Scientist: The binder covers a mostly helical surface of an SCP2 sterol-binding domain-containing protein from a Chloroflexota bacterium, where exposed hydrophobic side chains lie among charged ones.

The target is: MDIQKLFDNDVPAWLTANAATARRVGAKYGFNITGDGGGKWFLDLSSTGPQIERSAGQRADCTITISAADFETLWGNLAAGESLYYSGRLWVSGDEMLALNLRDVLQRIKTAVG

The starting 65-residue minibinder is: SLAEKQARIAERFVRKYLGGDVEAFRRASEAFLRRHGLTEEQAPGHFFNMLYEIRVDALRRRAAQ

In silico complex, binder last:
Amino acid sequence: MDIQKLFDNDVPAWLTANAATARRVGAKYGFNITGDGGGKWFLDLSSTGPQIERSAGQRADCTITISAADFETLWGNLAAGESLYYSGRLWVSGDEMLALNLRDVLQRIKTAVG
Amino acid sequence: SLAEKQARIAERFVRKYLGGDVEAFRRASEAFLRRHGLTEEQAPGHFFNMLYEIRVDALRRRAAQ
Repeated sequence: MDIQKLFDNDVPAWLTANAATARRVGAKYGFNITGDGGGKWFLDLSSTGPQIERSAGQRADCTITISAADFETLWGNLAAGESLYYSGRLWVSGDEMLALNLRDVLQRIKTAVG
Repeated sequence: SLAEKQARIAERFVRKYLGGDVEAFRRASEAFLRRHGLTEEQAPGHFFNMLYEIRVDALRRRAAQ
């Protein structure tokens, strides 16, 4: 998959079309996707958003760190995130309960992107 | 420990999504294990997937009222 296209194009389009749903999450997220094909993104799903952009050092309430290869596994099955987390392949910095809300949003984006 | 961390997260979850109803959480947890054919020994490995499904059900019930 093209992770940079997902975060640079598909997610922004979804946020524009679904702003009220996105803002209800009420949190700010970081994505640190390591390795080839990765990047760093800041996703604001709070009242100051919604918006996503390449990270410029913004403070997030919850940051997900994962390799690009493991992100592709996760995108194929979001329930796999828990096994990746316990094996140390997916890191959550900040509040793990906020990852539940993020999972809702990611599933909606995945469904829309097709 | 993992058990202590999961207990703290569960306590916050019950307050936020179930109005502090610990028995509702116990029943929903048991239903999750039964629904997925999981034993109690397996439950810690499925903790966040369980919370996710319980949250979905709790929010759906609020919308139906």

Colleague: Its first and third helices make the contacts. All structures and effects on binding here are computed, so they are informed guesses rather than measurements.

Scientist: Take the binder swap Asn49Tyr. Asn49, in helix 3, hydrogen-bonds to the target's Ala79 backbone, Glu82 and Arg103. How does this candidate stack up against the start?

Colleague: Behind it in predicted binding. No reliable pose emerges, perhaps because a bulky ring cannot fit that polar network.

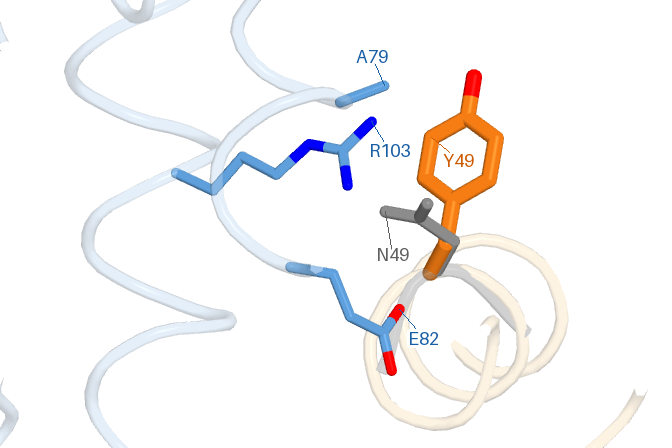
Asn49Tyr overlaid on the earlier pose near target Ala79, Glu82 and Arg103, with the old side chain gray, the new orange and target residues blue. The close-ups each come from a single predicted structure, whose polar contacts are dashed; some don't hold up in repeat predictions, and the text doesn't count them.

Scientist: How does Glu11Arg/Glu40Arg/Gly45Leu look? Neither glutamate has a steady contact, and Gly45 grazes target Glu82 and Tyr86.

Colleague: Promising: predicted binding improves, so all three stay. The arginines find no steady partner, Leu45 still only grazes, and binder Arg55 loses its hydrogen bond to target Asn101. The contacts don't explain the gain.

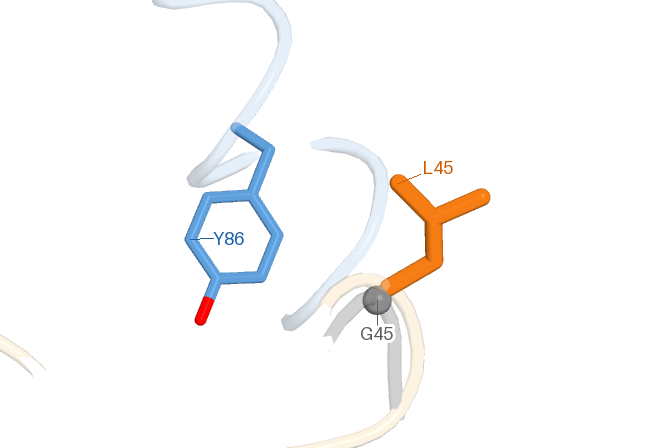
Gly45Leu beside target Tyr86.

Scientist: Does Asn49Asp strengthen or weaken that complex? Asn49 bonds to target Ala79, Glu82 and Arg103, and also rests against Glu82.

Colleague: It weakens the modelled complex greatly, leaving the placement uncertain. Aspartate is similar in size, but lacks the amide's hydrogen-bond donor and would probably repel Glu82.

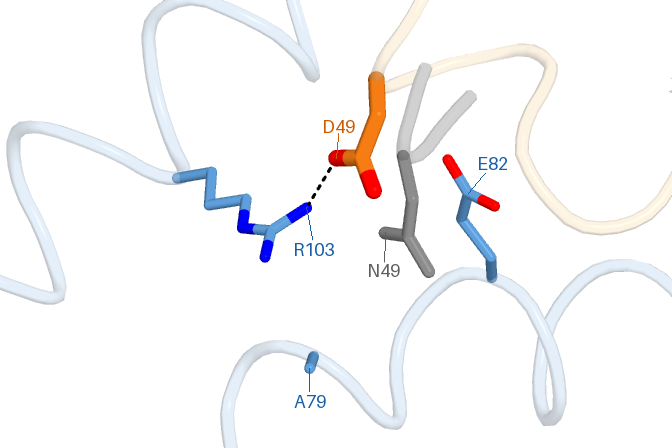
Asn49Asp with target Ala79, Glu82 and Arg103.

Scientist: How does Glu41Ala/Arg55Met compare with the best design so far? Glu41 has no steady contact, while Arg55 lies against target Leu100 and Asn101.

Colleague: Far ahead in predicted binding, and both swaps are kept. Ala41 remains without a partner and Met55 covers the same two residues. Binder Phe13 gains packing against target Met97, and binder Asn49 against target Ala79. An uncharged chain may suit Leu100 better, though neither swap is isolated.

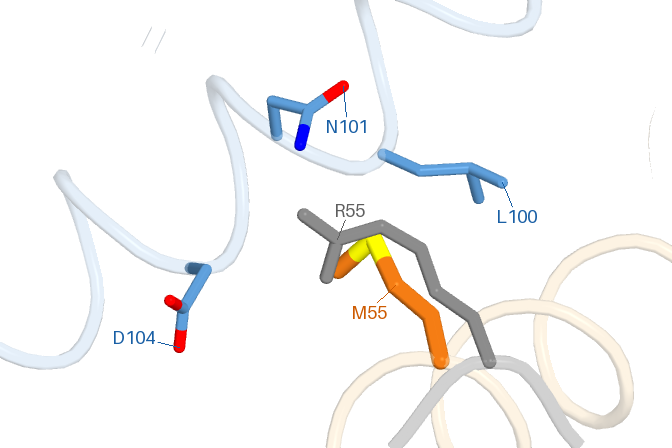
Arg55Met with target Leu100, Asn101 and Asp104.

Scientist: How does Phe47Arg look? Phe47 hydrogen-bonds to target Glu82 through its backbone.

Colleague: Very poor; predicted binding drops sharply, with no dependable pose. Arginine has the same backbone, so that bond doesn't explain it. The ring may help hold the binder in shape.

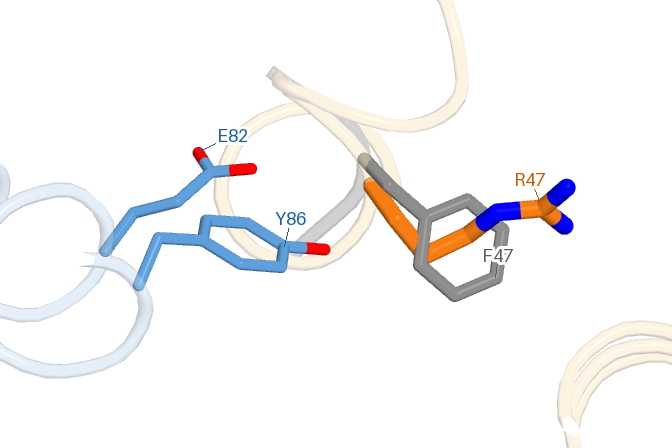
Phe47Arg near target Glu82 and Tyr86.

Scientist: In helix 1, Arg12 forms a salt bridge with Asp95 in a target loop and leans on target Met97. Does Arg12Met strengthen or weaken the complex?

Colleague: It weakens it in the prediction. Met12 only brushes Met97 and cannot pair with Asp95, so the positive charge probably matters.

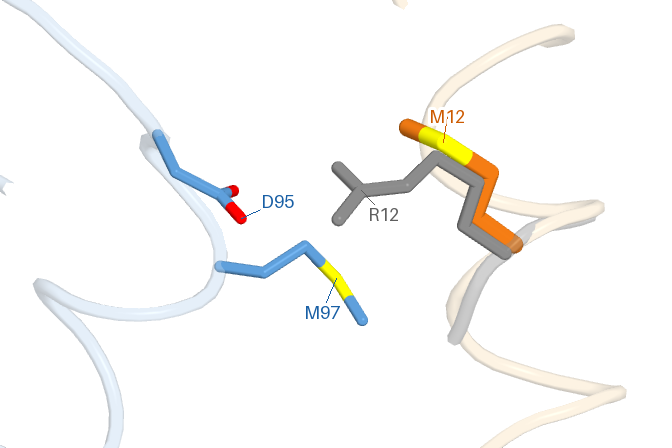
Arg12Met with target Asp95 and Met97.

Scientist: Where does Val22Pro/Leu45Gly/Met55Arg stand against the best design so far? Val22, in helix 2, has no steady contact. Leu45 skims target Glu82 and Tyr86, and Met55 covers target Leu100 and Asn101.

Colleague: Far behind in computed binding. Pro22 and Gly45 change no contacts, but Arg55 packs only against Asn101, and binder Phe13 loses target Met97. That fits a preference for methionine at 55, although proline and glycine could also destabilize their helices.

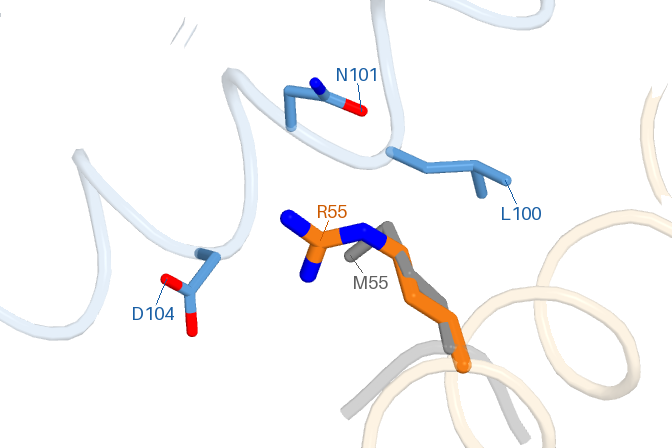
Met55Arg with target Leu100, Asn101 and Asp104.

Scientist: And how does Met55Ile look, at that same contact with target Leu100 and Asn101?

Colleague: Very poor; expected binding falls steeply, and no trustworthy pose is found. Being hydrophobic seems insufficient. Isoleucine branches near the backbone and may lack methionine's flexible reach.

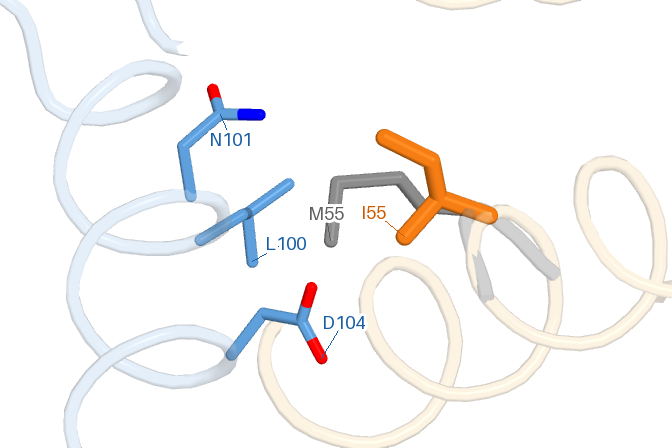
Met55Ile overlaid on the earlier pose, with target Leu100, Asn101 and Asp104.

Scientist: Asn49 now packs against target Ala79 besides making its hydrogen bonds. Does Asn49Asp strengthen or weaken the complex in this background?

Colleague: It weakens it greatly in the model. Asp49 keeps the backbone bond to target Glu82 and forms a salt bridge with target Arg103, but loses Ala79 and puts its negative charge near Glu82. The bridge apparently cannot repay those costs.

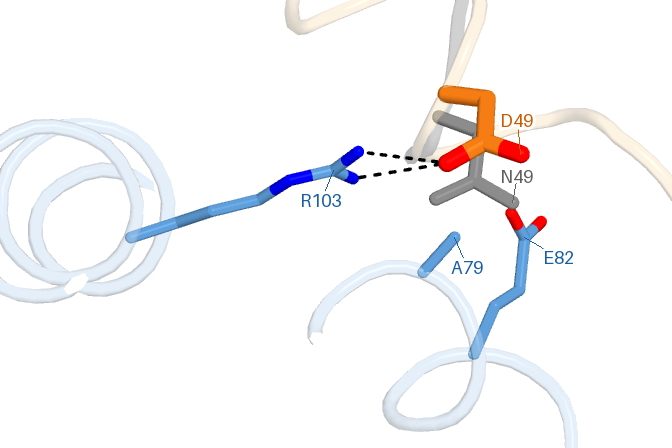
Asn49Asp among target Ala79, Glu82 and Arg103.

Scientist: How does Phe48Asp/Asn49His stack up? Phe48 nestles against target Glu82, Tyr85, Tyr86 and Glu96, with a backbone bond to Glu82. Asn49 holds its usual network.

Colleague: Far behind the best design so far in predicted binding, with no credible pose. Aspartate would put an acid between two glutamates, and histidine may not match asparagine's geometry. Either could be responsible.

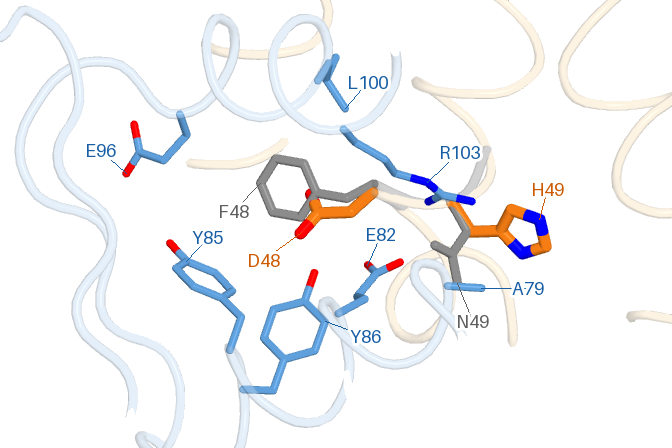
Phe48Asp/Asn49His overlaid on the earlier pose, near target Ala79, Glu82, Tyr85, Tyr86, Glu96 and Arg103.

Scientist: How does Phe48Ser look, changing only the ring that meets those target tyrosines and glutamates?

Colleague: Very poor; computed binding deteriorates badly and the pose is unresolved. Serine adds no charge, so losing the large hydrophobic ring seems enough to do the damage.

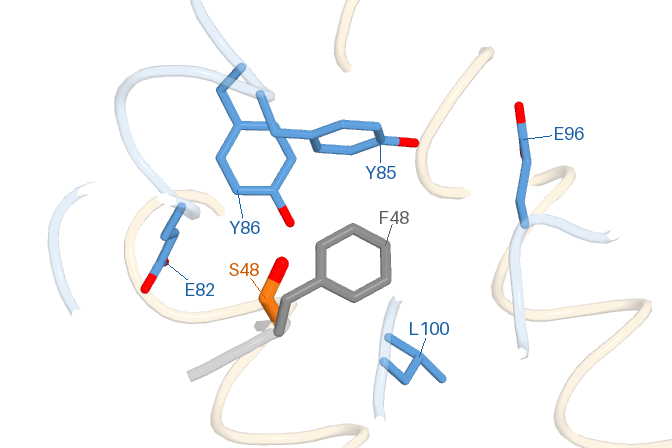
Phe48Ser with target Glu82, Tyr85, Tyr86, Glu96 and Leu100.

Scientist: Val56, in helix 3, only just reaches target Asp104. Does Val56Ile strengthen or weaken the complex?

Colleague: It strengthens the predicted complex and is carried forward. Ile56 packs against Asp104, its extra carbon probably closing a small gap at the interface's edge.

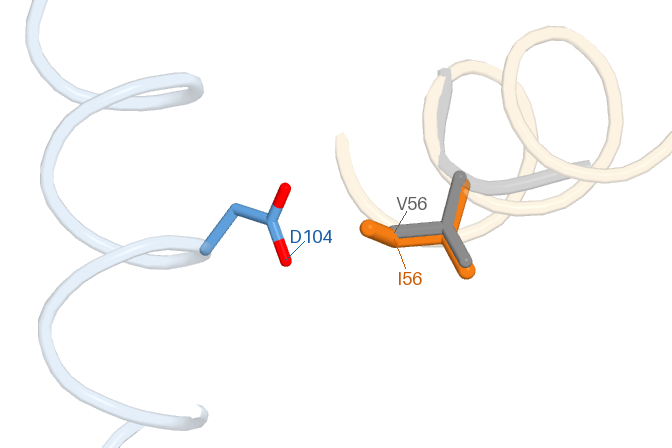
Val56Ile beside target Asp104.

Scientist: How does Phe13Trp compare with the best design so far? Phe13, in helix 1, rests on target Leu100.

Colleague: Far behind in predicted binding, without a convincing pose. The larger ring may not fit where binder Leu51 and Met55 also meet Leu100.

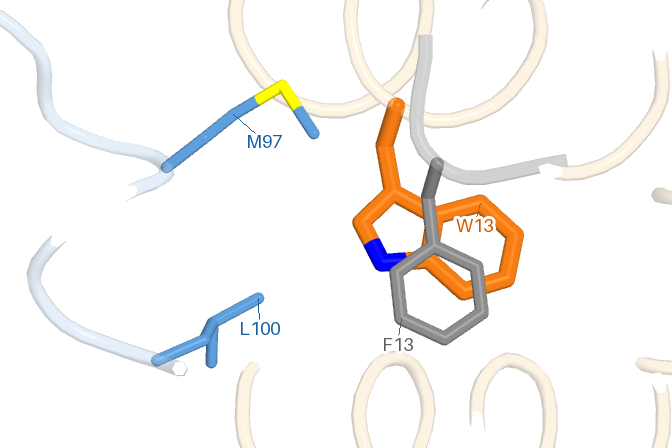
Phe13Trp with target Met97 and Leu100.

Scientist: Then how does Phe13Met/Leu51Phe look? Both original residues press against target Leu100.

Colleague: Very poor; expected binding drops heavily, and the binder has no clear placement. Both replacements are hydrophobic, so shape probably matters, though their effects can't be separated.

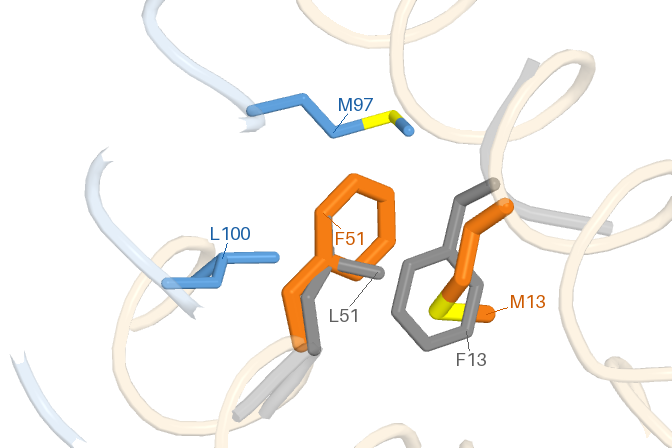
Phe13Met/Leu51Phe overlaid on the earlier pose, with target Met97 and Leu100.

Scientist: Does Phe48Leu/Leu51Ser/Leu59Tyr strengthen or weaken the complex? Phe48 meets target Glu82, Tyr85, Tyr86 and Glu96, Leu51 meets target Leu100, and Leu59 has no steady contact.

Colleague: It weakens the modelled complex greatly. Leu48 keeps the other contacts but loses Glu96, Ser51 touches target Met97 instead of Leu100, and Tyr59 finds no partner. Binder Asn49 and Ile56 also lose their packing against target Ala79 and Asp104. Smaller side chains at 48 and 51 plausibly loosen the whole fit.

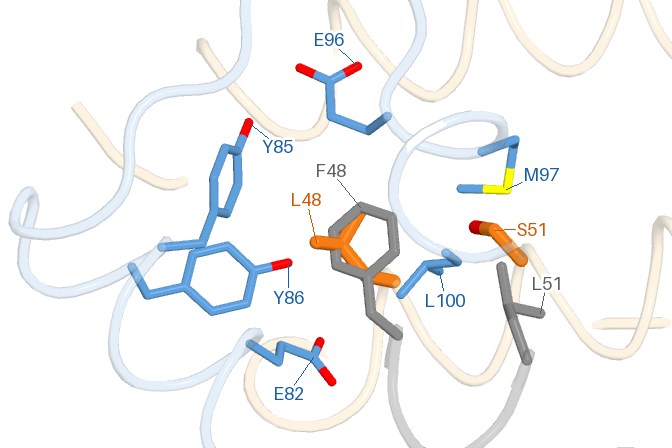
Phe48Leu/Leu51Ser with target Glu82, Tyr85, Tyr86, Glu96, Met97 and Leu100.

Scientist: How does Ile9Val/Pro44Met/His46Asn stack up? Ile9 brushes target Met97, Pro44's backbone hydrogen-bonds to target Tyr86, and His46 grazes target Glu82.

Colleague: Far behind the best design so far in predicted binding. Val9 and Asn46 keep their faint contacts, but Met44 loses the bond to Tyr86, and binder Lys5 loses its bond to target Tyr85. Proline's rigidity may position that backbone, but this candidate doesn't isolate it.

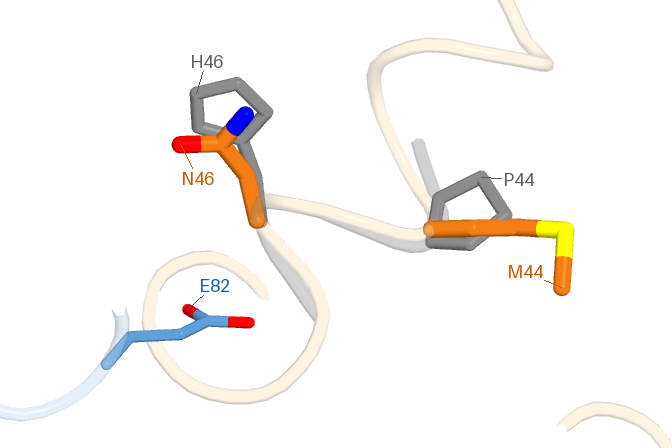
Pro44Met/His46Asn near target Glu82.

Scientist: Which design comes out best overall?

Colleague: The one carrying Glu11Arg/Glu40Arg/Glu41Ala/Gly45Leu/Arg55Met/Val56Ile. It is predicted to bind far better than the start, with a confidently modelled interface.

Its sequence is: SLAEKQARIARRFVRKYLGGDVEAFRRASEAFLRRHGLTRAQAPLHFFNMLYEIMIDALRRRAAQ

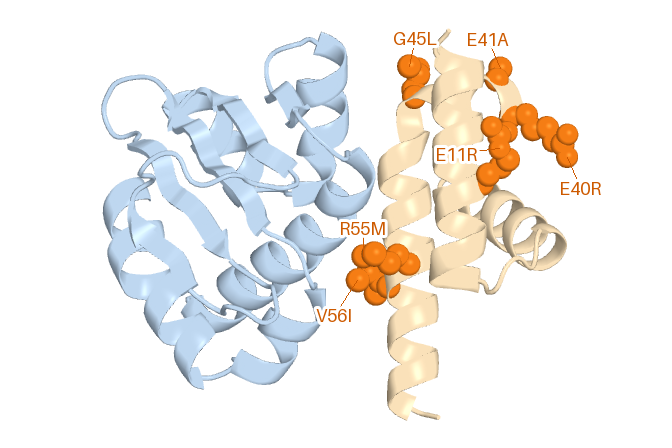
The final complex, with the target pale blue, the binder pale orange and side chains that differ from the start as orange spheres.

Scientist: So what does this target want from a binder?

Colleague: The predictions favor phenylalanine at binder position 48, against target Tyr85 and Tyr86, and asparagine's neutral amide at 49, linking target Ala79, Glu82 and Arg103. They favor a closely fitted hydrophobic cover for target Leu100, made of binder Phe13, Leu51 and Met55. Around these, binder Arg12 pairs with target Asp95, Ile56 packs against target Asp104, and the backbones of binder Pro44 and Phe47 bond to target Tyr86 and Glu82. Binder Lys5, Gln6, Lys16, Tyr17 and Tyr52 add contacts, but no swap tests them.

The predictions argue against an acid or a bulky ring at binder position 49, a small side chain at 48, tryptophan at 13, isoleucine at 55, arginine at 47 and losing the charge at 12.